The target is a DUF985 domain-containing protein from unclassified Bacteroidota.

Target sequence: MNTTAENIIRNYKLLPHPEGGFYCETYRSPDEISVGGKLRNTATAIYYLLNDQDKSHFHRLSSDELWFFHQGEPLEILKIDEAGNFSISILGVNDNMGGVPQLVIRAGTWFASRVKGGNGFSLVSCVVAPGFNFADFEMGNRAQLIALYPHLRAEIEEMSL

Starting minibinder sequence: MKELLELAEEFIEFVEELAEKDPNSYKEAMKVLKLFLRLMSENGIIEDPEDFDDDDEDDEEYAKQFPDLEDLAAYMKLYMIGVKAELQ

Backbone model:
């Protein structure tokens, strides 16, 4: 594992995330709203680190999630929308290679991510609004995703648990 | 309610398997189980589990990661999936 990434994980006390990578929650709004009959905080924020030994595997949320790049290598974010359209966004410094430092993943989008180039690490923040609860988080099942999106079999096999 | 009791039974069996197969994960899984049983008791779903030491400061720091019982229950399901995948 990258020495700088190891230091960040230790210093920020990051924990393994079920999707892959490492995280810690840094903010949870005390204000609440009703979402589908359940109460949720209005927003939550985490630090999230992904190293080159790991992947954020396909998953989806019922809330929007904003990603903000901080440090390291750019991330490739692979997305499957509800219609089955595939796209890749690059989260990173603003450069002529198509990277942006901030982007949104809309609620209901299946998405996964990896360190661009396969070497190094990426440190980002993620903000979820309405705020995060694991009851709103769904890991992608490889077989079920392939059945829904057979044209994306290779991508799903690579990036699903 | 019924789903939470079934989850508790499933997670207990899972923890028992970890004691033999992966002792490091066993320790973390035990923290999760203790917290889950405590929250179920606080919500009136089960009787107070007398066997747990509630004064451990590390357990209170761990509890702050989970805002409510349903968040923890969903995490537990994901935790089992992830650990089982690694044991493949």
């Amino acid at each position: 594992m990258n020495t700088t990434a190891e230091n960040i994980i230790r210093n920020y006390k990051l924990l393994p995330h079920p999707e892959g990578g490492f995280y810690c929650e840094t903010y949870r709004s005390p204000d609440e709203i009703s979402v589908g009959g359940k109460l949720r905080n209005t927003a939550t924020a985490i630090y999230y680190l992904l190293n080159d030994q790991d992947k954020s595997h396909f998953h989806r949320l019922s809330s929007d999630e904003l990603w903000f790049f901080h440090q390291g290598e750019p991330l490739e974010i692979l997305k499957i929308d509800e219609a089955g359209n595939f796209s890749i966004s690059i989260l990173g410094v603003n450069d002529n290679m198509g990277g942006v430092p901030q982007l949104v993943i809309r609620a209901g989008t299946w998405f996964a991510s990896r360190v661009k180039g396969g070497n190094g690490f990426s440190l980002v923040s993620c903000v979820v609004a309405p705020g995060f609860n694991f009851a709103d988080f769904e890991m992608g099942n490889r077989a079920q995703l392939i059945a829904l999106y057979p044209h994306l079999r290779a991508e799903i096999e690579e990036m699903s648990l | 309610m019924k789903e939470l009791l079934e989850l508790a039974e499933e997670f207990i069996e899972f923890v028992e398997e970890l004691a033999e197969k992966d002792p490091n994960s066993y320790k973390e899984a035990m923290k999760v189980l203790k917290l889950f049983l405590r929250l179920m008791s606080e919500n009136g779903i089960i009787e107070d589990p007398e066997d747990f030491d509630d004064d451990d400061e590390d357990d209170e720091e761990y509890a702050k990661q989970f805002p409510d019982l349903e968040d923890l229950a969903a995490y537990m399901k994901l935790y089992m999936i992830g650990v089982k995948a690694e044991l493949q």

All structures and outcomes are computed rather than measured, with each effect drawn from a comparison of predicted interfaces.

With G82R in the binder, predicted binding comes out stronger than for the starting sequence. G82, in helix 4, has no steady contact with the target. The arginine hydrogen-bonds to the backbone of target H17, rests against P18 and forms a salt bridge with D54, so its reach and polar tip probably engage a surface that glycine cannot. Binder Y62 and Q65 also meet target L15, while binder L78 loses target M139. This variant becomes the parent sequence.

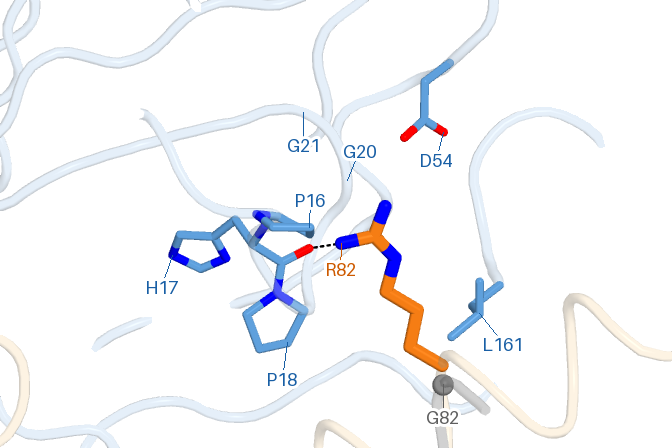
G82R near target H17, P18 and D54, with the old residue in gray, the new one in orange and target residues in blue. Each close-up shows one of several predicted models, with close polar atoms joined by dashes; the text goes by what most predictions agree on, which may be fewer bonds.

Mutation set P67S, A74G and L78I; predicted standing against the parent sequence: outperforms it. Loop residue 67 still touches target R28. In helix 4, G74 only grazes target F134 and A135, where alanine packed, while I78 keeps target P18, F134 and F137 and adds M139. Binder R82 trades packing against target P18 for a hydrogen bond to its backbone and reaches L161. Isoleucine may fit the hydrophobic patch better, but no mutation is tested alone. All three join the parent sequence.

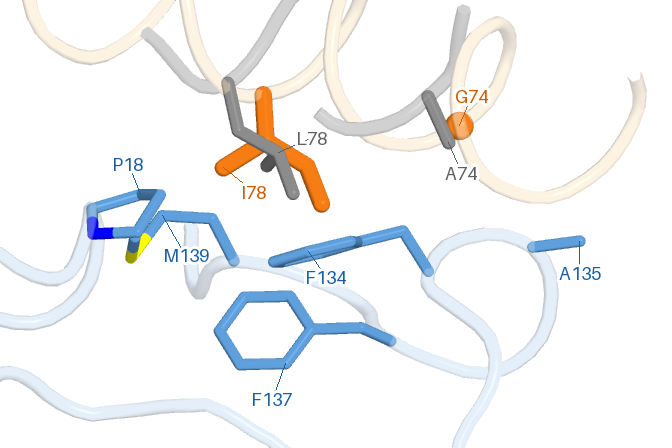
L78I and A74G beside target P18, F134, A135, F137 and M139.

Should S67Y, E70P and R82N be made, recognition of the target is predicted to deteriorate. Binder Y67 and N82 keep the contacts of the residues they replace, but P70 gives up the glutamate's salt bridges to target K38 and R40. Lost charge pairing is a plausible cause, and proline may also disturb helix 4. The parent sequence stays.

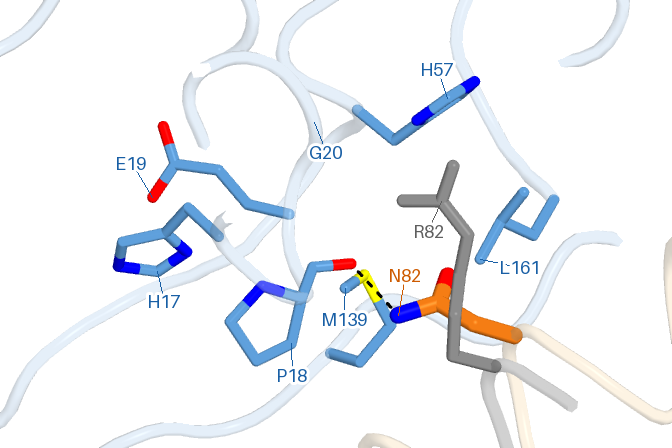
R82N with target H17, P18, E19 and L161.

Bottom line on A19K: predicted binding essentially unaffected. Neither alanine nor lysine at this helix 1 position makes a lasting contact with the target, which probably explains the tie. The mutation is not kept.

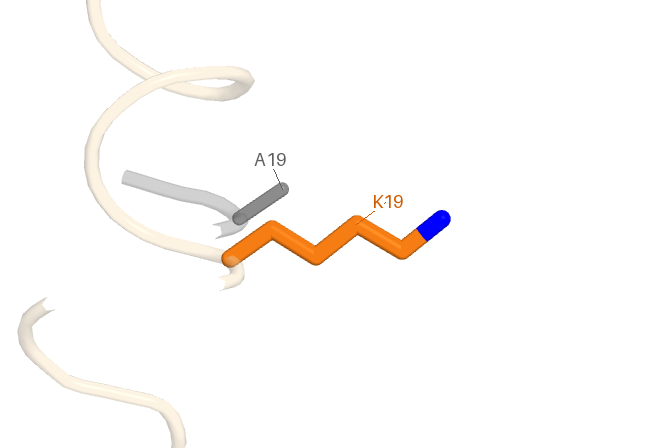
A19K, with no target residue close enough to draw.

With V83I, modelled binding comes out about equal to that of the parent sequence. Although it follows binder R82 in helix 4, position 83 does not engage the target with either side chain, so the extra carbon appears to have nothing to bury. V83 stays.

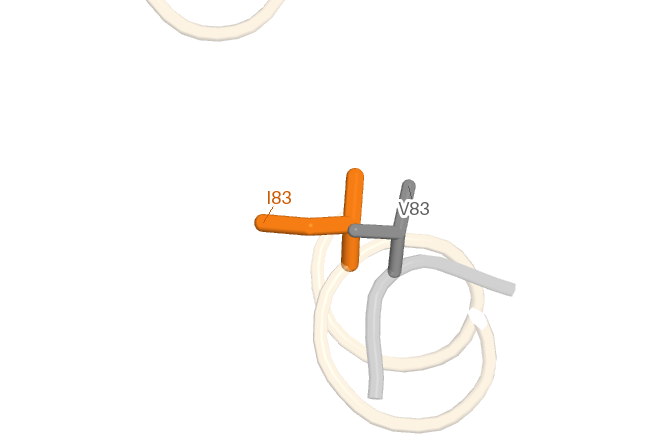
V83I, with no target residue in drawing range.

Mutation D71Y; predicted standing against the parent sequence: underperforms it. In helix 4, D71 lies against target N133 and hydrogen-bonds to the backbone of F134. Tyrosine spreads over target F132, N133 and F134 but lacks that bond. The binder's adjoining loop also loses its hold, S67 on target R28 and D68 on target N133, suggesting that the ring is too bulky here. D71 stays.

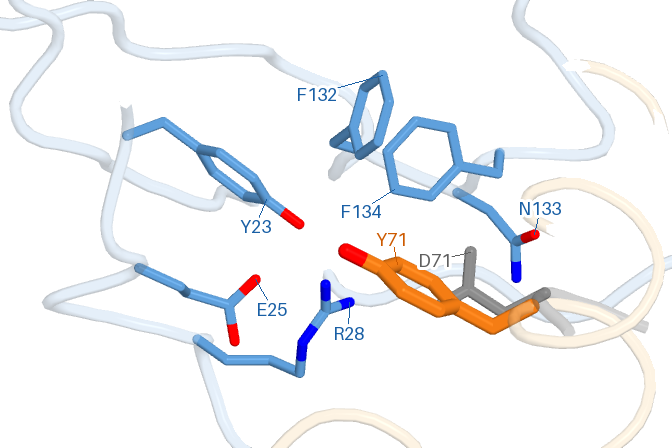
D71Y among target R28, F132, N133 and F134.

Should D22S, P23E and D71N be made, recognition is expected to deteriorate sharply. Binder positions 22, in a loop, and 23, in helix 2, have no steady target contact before or after, and N71 keeps the aspartate's contacts. Hydrogen bonds from binder D68 to target N133 and from binder R82 to target P18 disappear, though new packing appears elsewhere. The contacts do not readily explain so large a drop. None of the mutations is kept.

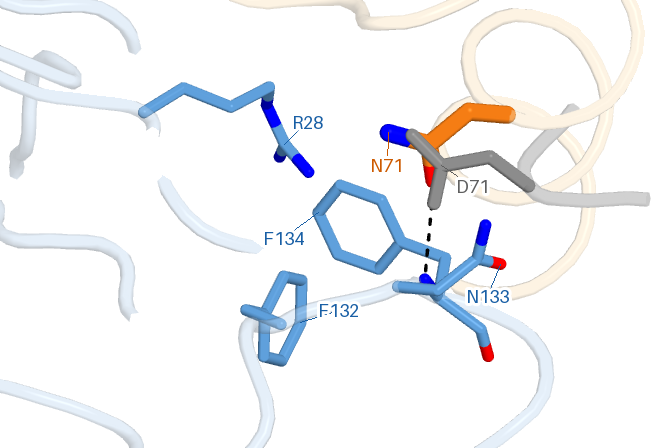
D71N beside target R28, F132, N133 and F134.

Bottom line on Y75F, I81F and R82E, all in helix 4: poorer predicted binding. F75 retains target P18 and F134, and F81 settles against target M139, N141 and L161, where isoleucine made only glancing contact. E82 touches target P18 and L161 but loses the backbone hydrogen bond. A negative charge in the vicinity of target D54 may also hurt, although the three effects cannot be separated. The parent sequence stays.

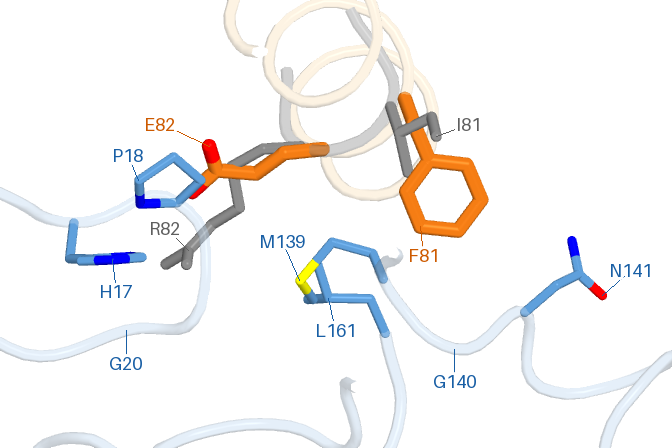
R82E and I81F with target P18, M139, N141 and L161.

With E70H, I78T and A85G, computed binding comes out far weaker than for the parent sequence. H70 loses the salt bridges to target K38 and R40, the smaller and more polar T78 no longer reaches target F134, and G85 gives up alanine's contact with target L161. Charge pairing and hydrophobic packing both seem to erode along helix 4. The variant is dropped.

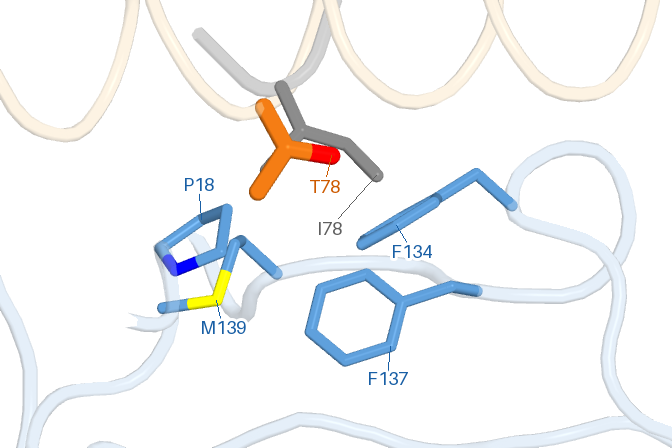
I78T facing target P18, F134, F137 and M139.

Mutation set D68V, G74I and I78K; predicted standing against the parent sequence: far below it. The variant cannot be placed reliably on the target, so its contacts are unknown. Judging from the parent sequence, valine cannot replace the D68 side chain as a hydrogen-bond partner for target N133, I74 may crowd target F134 and A135, and K78 would bring charge into a hydrophobic patch. Nothing is carried forward.

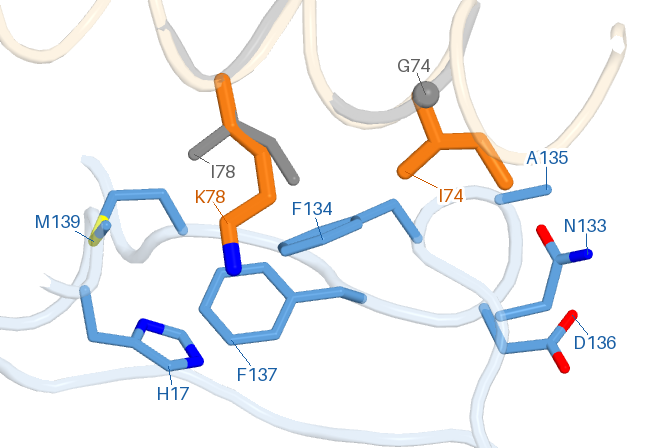
I78K and G74I, overlaid on the parent sequence's pose, near target F134, A135, F137 and M139.

Should E70M, D71S and Y75D be made, recognition is predicted to deteriorate severely. Again no trustworthy binding arrangement emerges. Methionine cannot form the salt bridges to target K38 and R40, serine shortens the side chain beside target N133, and D75 puts a charge where an aromatic ring covered target P18 and F134. Any of these could contribute, and the parent sequence stays.

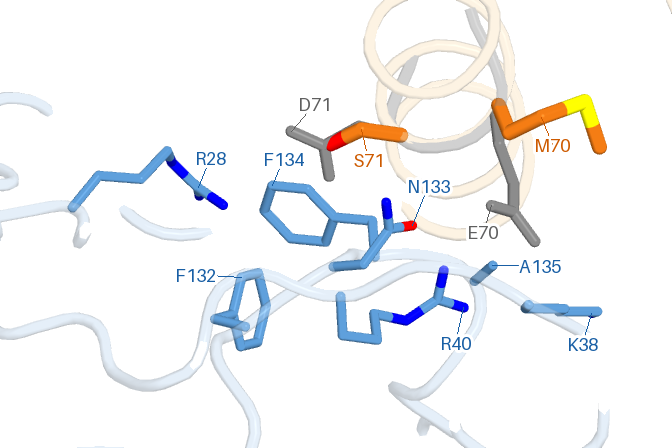
E70M and D71S, overlaid on the parent sequence's pose, near target K38, R40, N133 and F134.

Bottom line on D48S: no appreciable change in predicted binding. This binder loop position has no stable target partner as either aspartate or serine, so its charge seems to matter little to the interface. D48 stays.

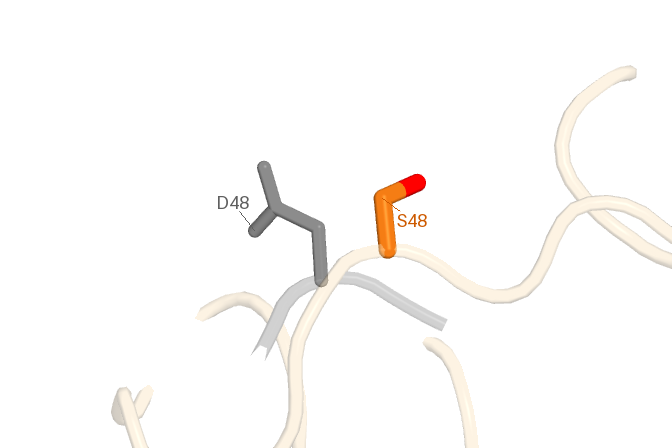
D48S, with no target residue near enough to show.

With E70Q, D71S and I81W, modelled binding comes out much weaker than for the parent sequence. Q70 still touches target A135 but forms no salt bridges, and S71 keeps the bond to the target F134 backbone while losing N133. W81 lies against target M139, N141 and L161, yet binder I78 slips off target F134. Since glutamine nearly matches glutamate in shape, the missing charge is a likely contributor, though it is not isolated. The variant is dropped.

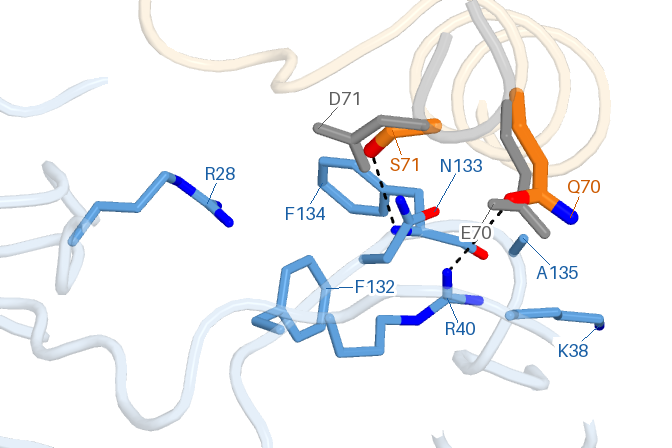
E70Q and D71S with target K38, R40, N133, F134 and A135.

Mutation set L4Y, S67P and D71N; predicted standing against the parent sequence: roughly matches it. Position 4, in helix 1, stays off the target, and P67 meets target R28 as serine does. N71 touches target N133 and F134 without the backbone hydrogen bond, and binder D68 loses its bond to target N133. Asparagine is evidently tolerable in this setting, so D71N alone may not explain the earlier drop with D22S and P23E. The parent sequence stays.

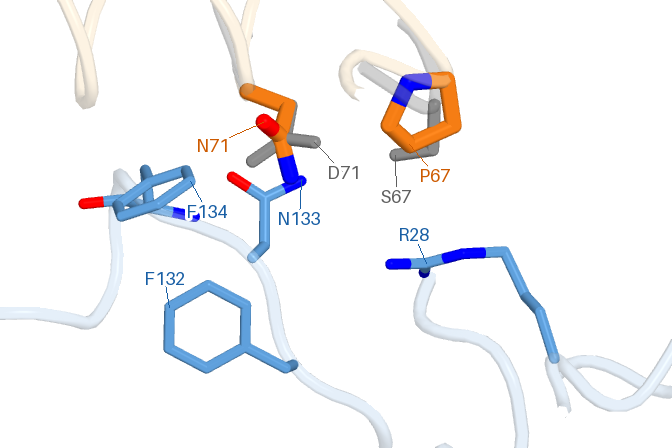
D71N and S67P near target R28, F132, N133 and F134.

Should I78D, I81F and R82K be made, recognition is expected to deteriorate greatly. D78 loses target F134 and sets a carboxylate against nonpolar P18, F137 and M139, where shedding its water is probably costly. F81 contacts target M139 and L161, and K82 gains a salt bridge to target D54 but lacks arginine's backbone hydrogen bond. Binder E70 also loses target R40. These mutations are not kept.

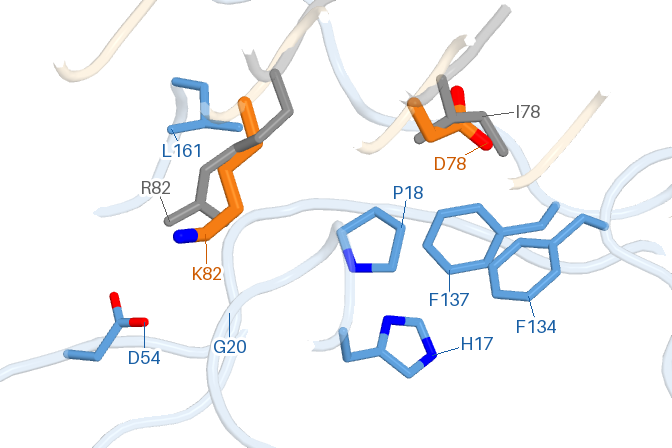
R82K and I78D among target P18, D54, F134, F137 and L161.

The best design by prediction is the second variant, which carries P67S, A74G, L78I and G82R and has a confidently modelled interface.

Final sequence: MKELLELAEEFIEFVEELAEKDPNSYKEAMKVLKLFLRLMSENGIIEDPEDFDDDDEDDEEYAKQFSDLEDLAGYMKIYMIRVKAELQ

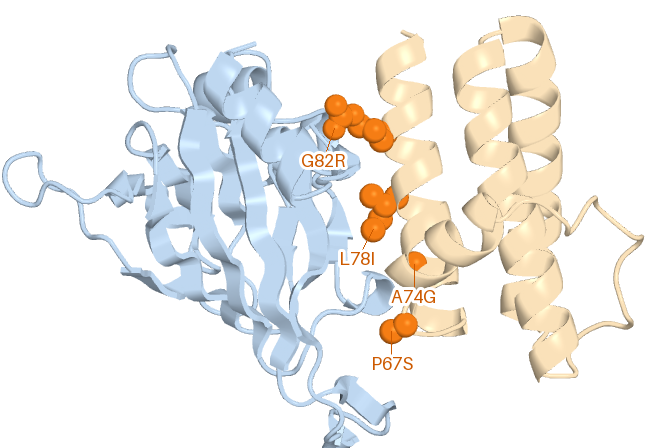
The whole final complex, with the target in pale blue, the binder in pale orange and side chains that differ from the start as orange spheres.

The predictions favor a binder that meets this target mainly through helix 4 and the loop before it. At the center, they favor nonpolar packing: isoleucine at binder position 78 against target P18, F134, F137 and M139, and an aromatic ring at 75 over target P18 and F134. A small residue fits at binder position 74, and A85 adds contact with target L161. On one flank, they favor glutamate at 70 to pair with target K38 and R40, and a compact polar residue such as aspartate at 71 beside target N133 and F134. On the other, they favor arginine at 82, near target P18, the only gain traced to a single mutation.

They disfavor a bulky ring at binder position 71. Variants that remove the charge at 70, put polar or charged residues at 78, place aspartate at 75 or replace R82 also fare worse, always alongside other mutations. Larger aromatics at 81 add contact without rescuing any variant, and single mutations at binder positions 19, 48 and 83 leave predicted binding about the same.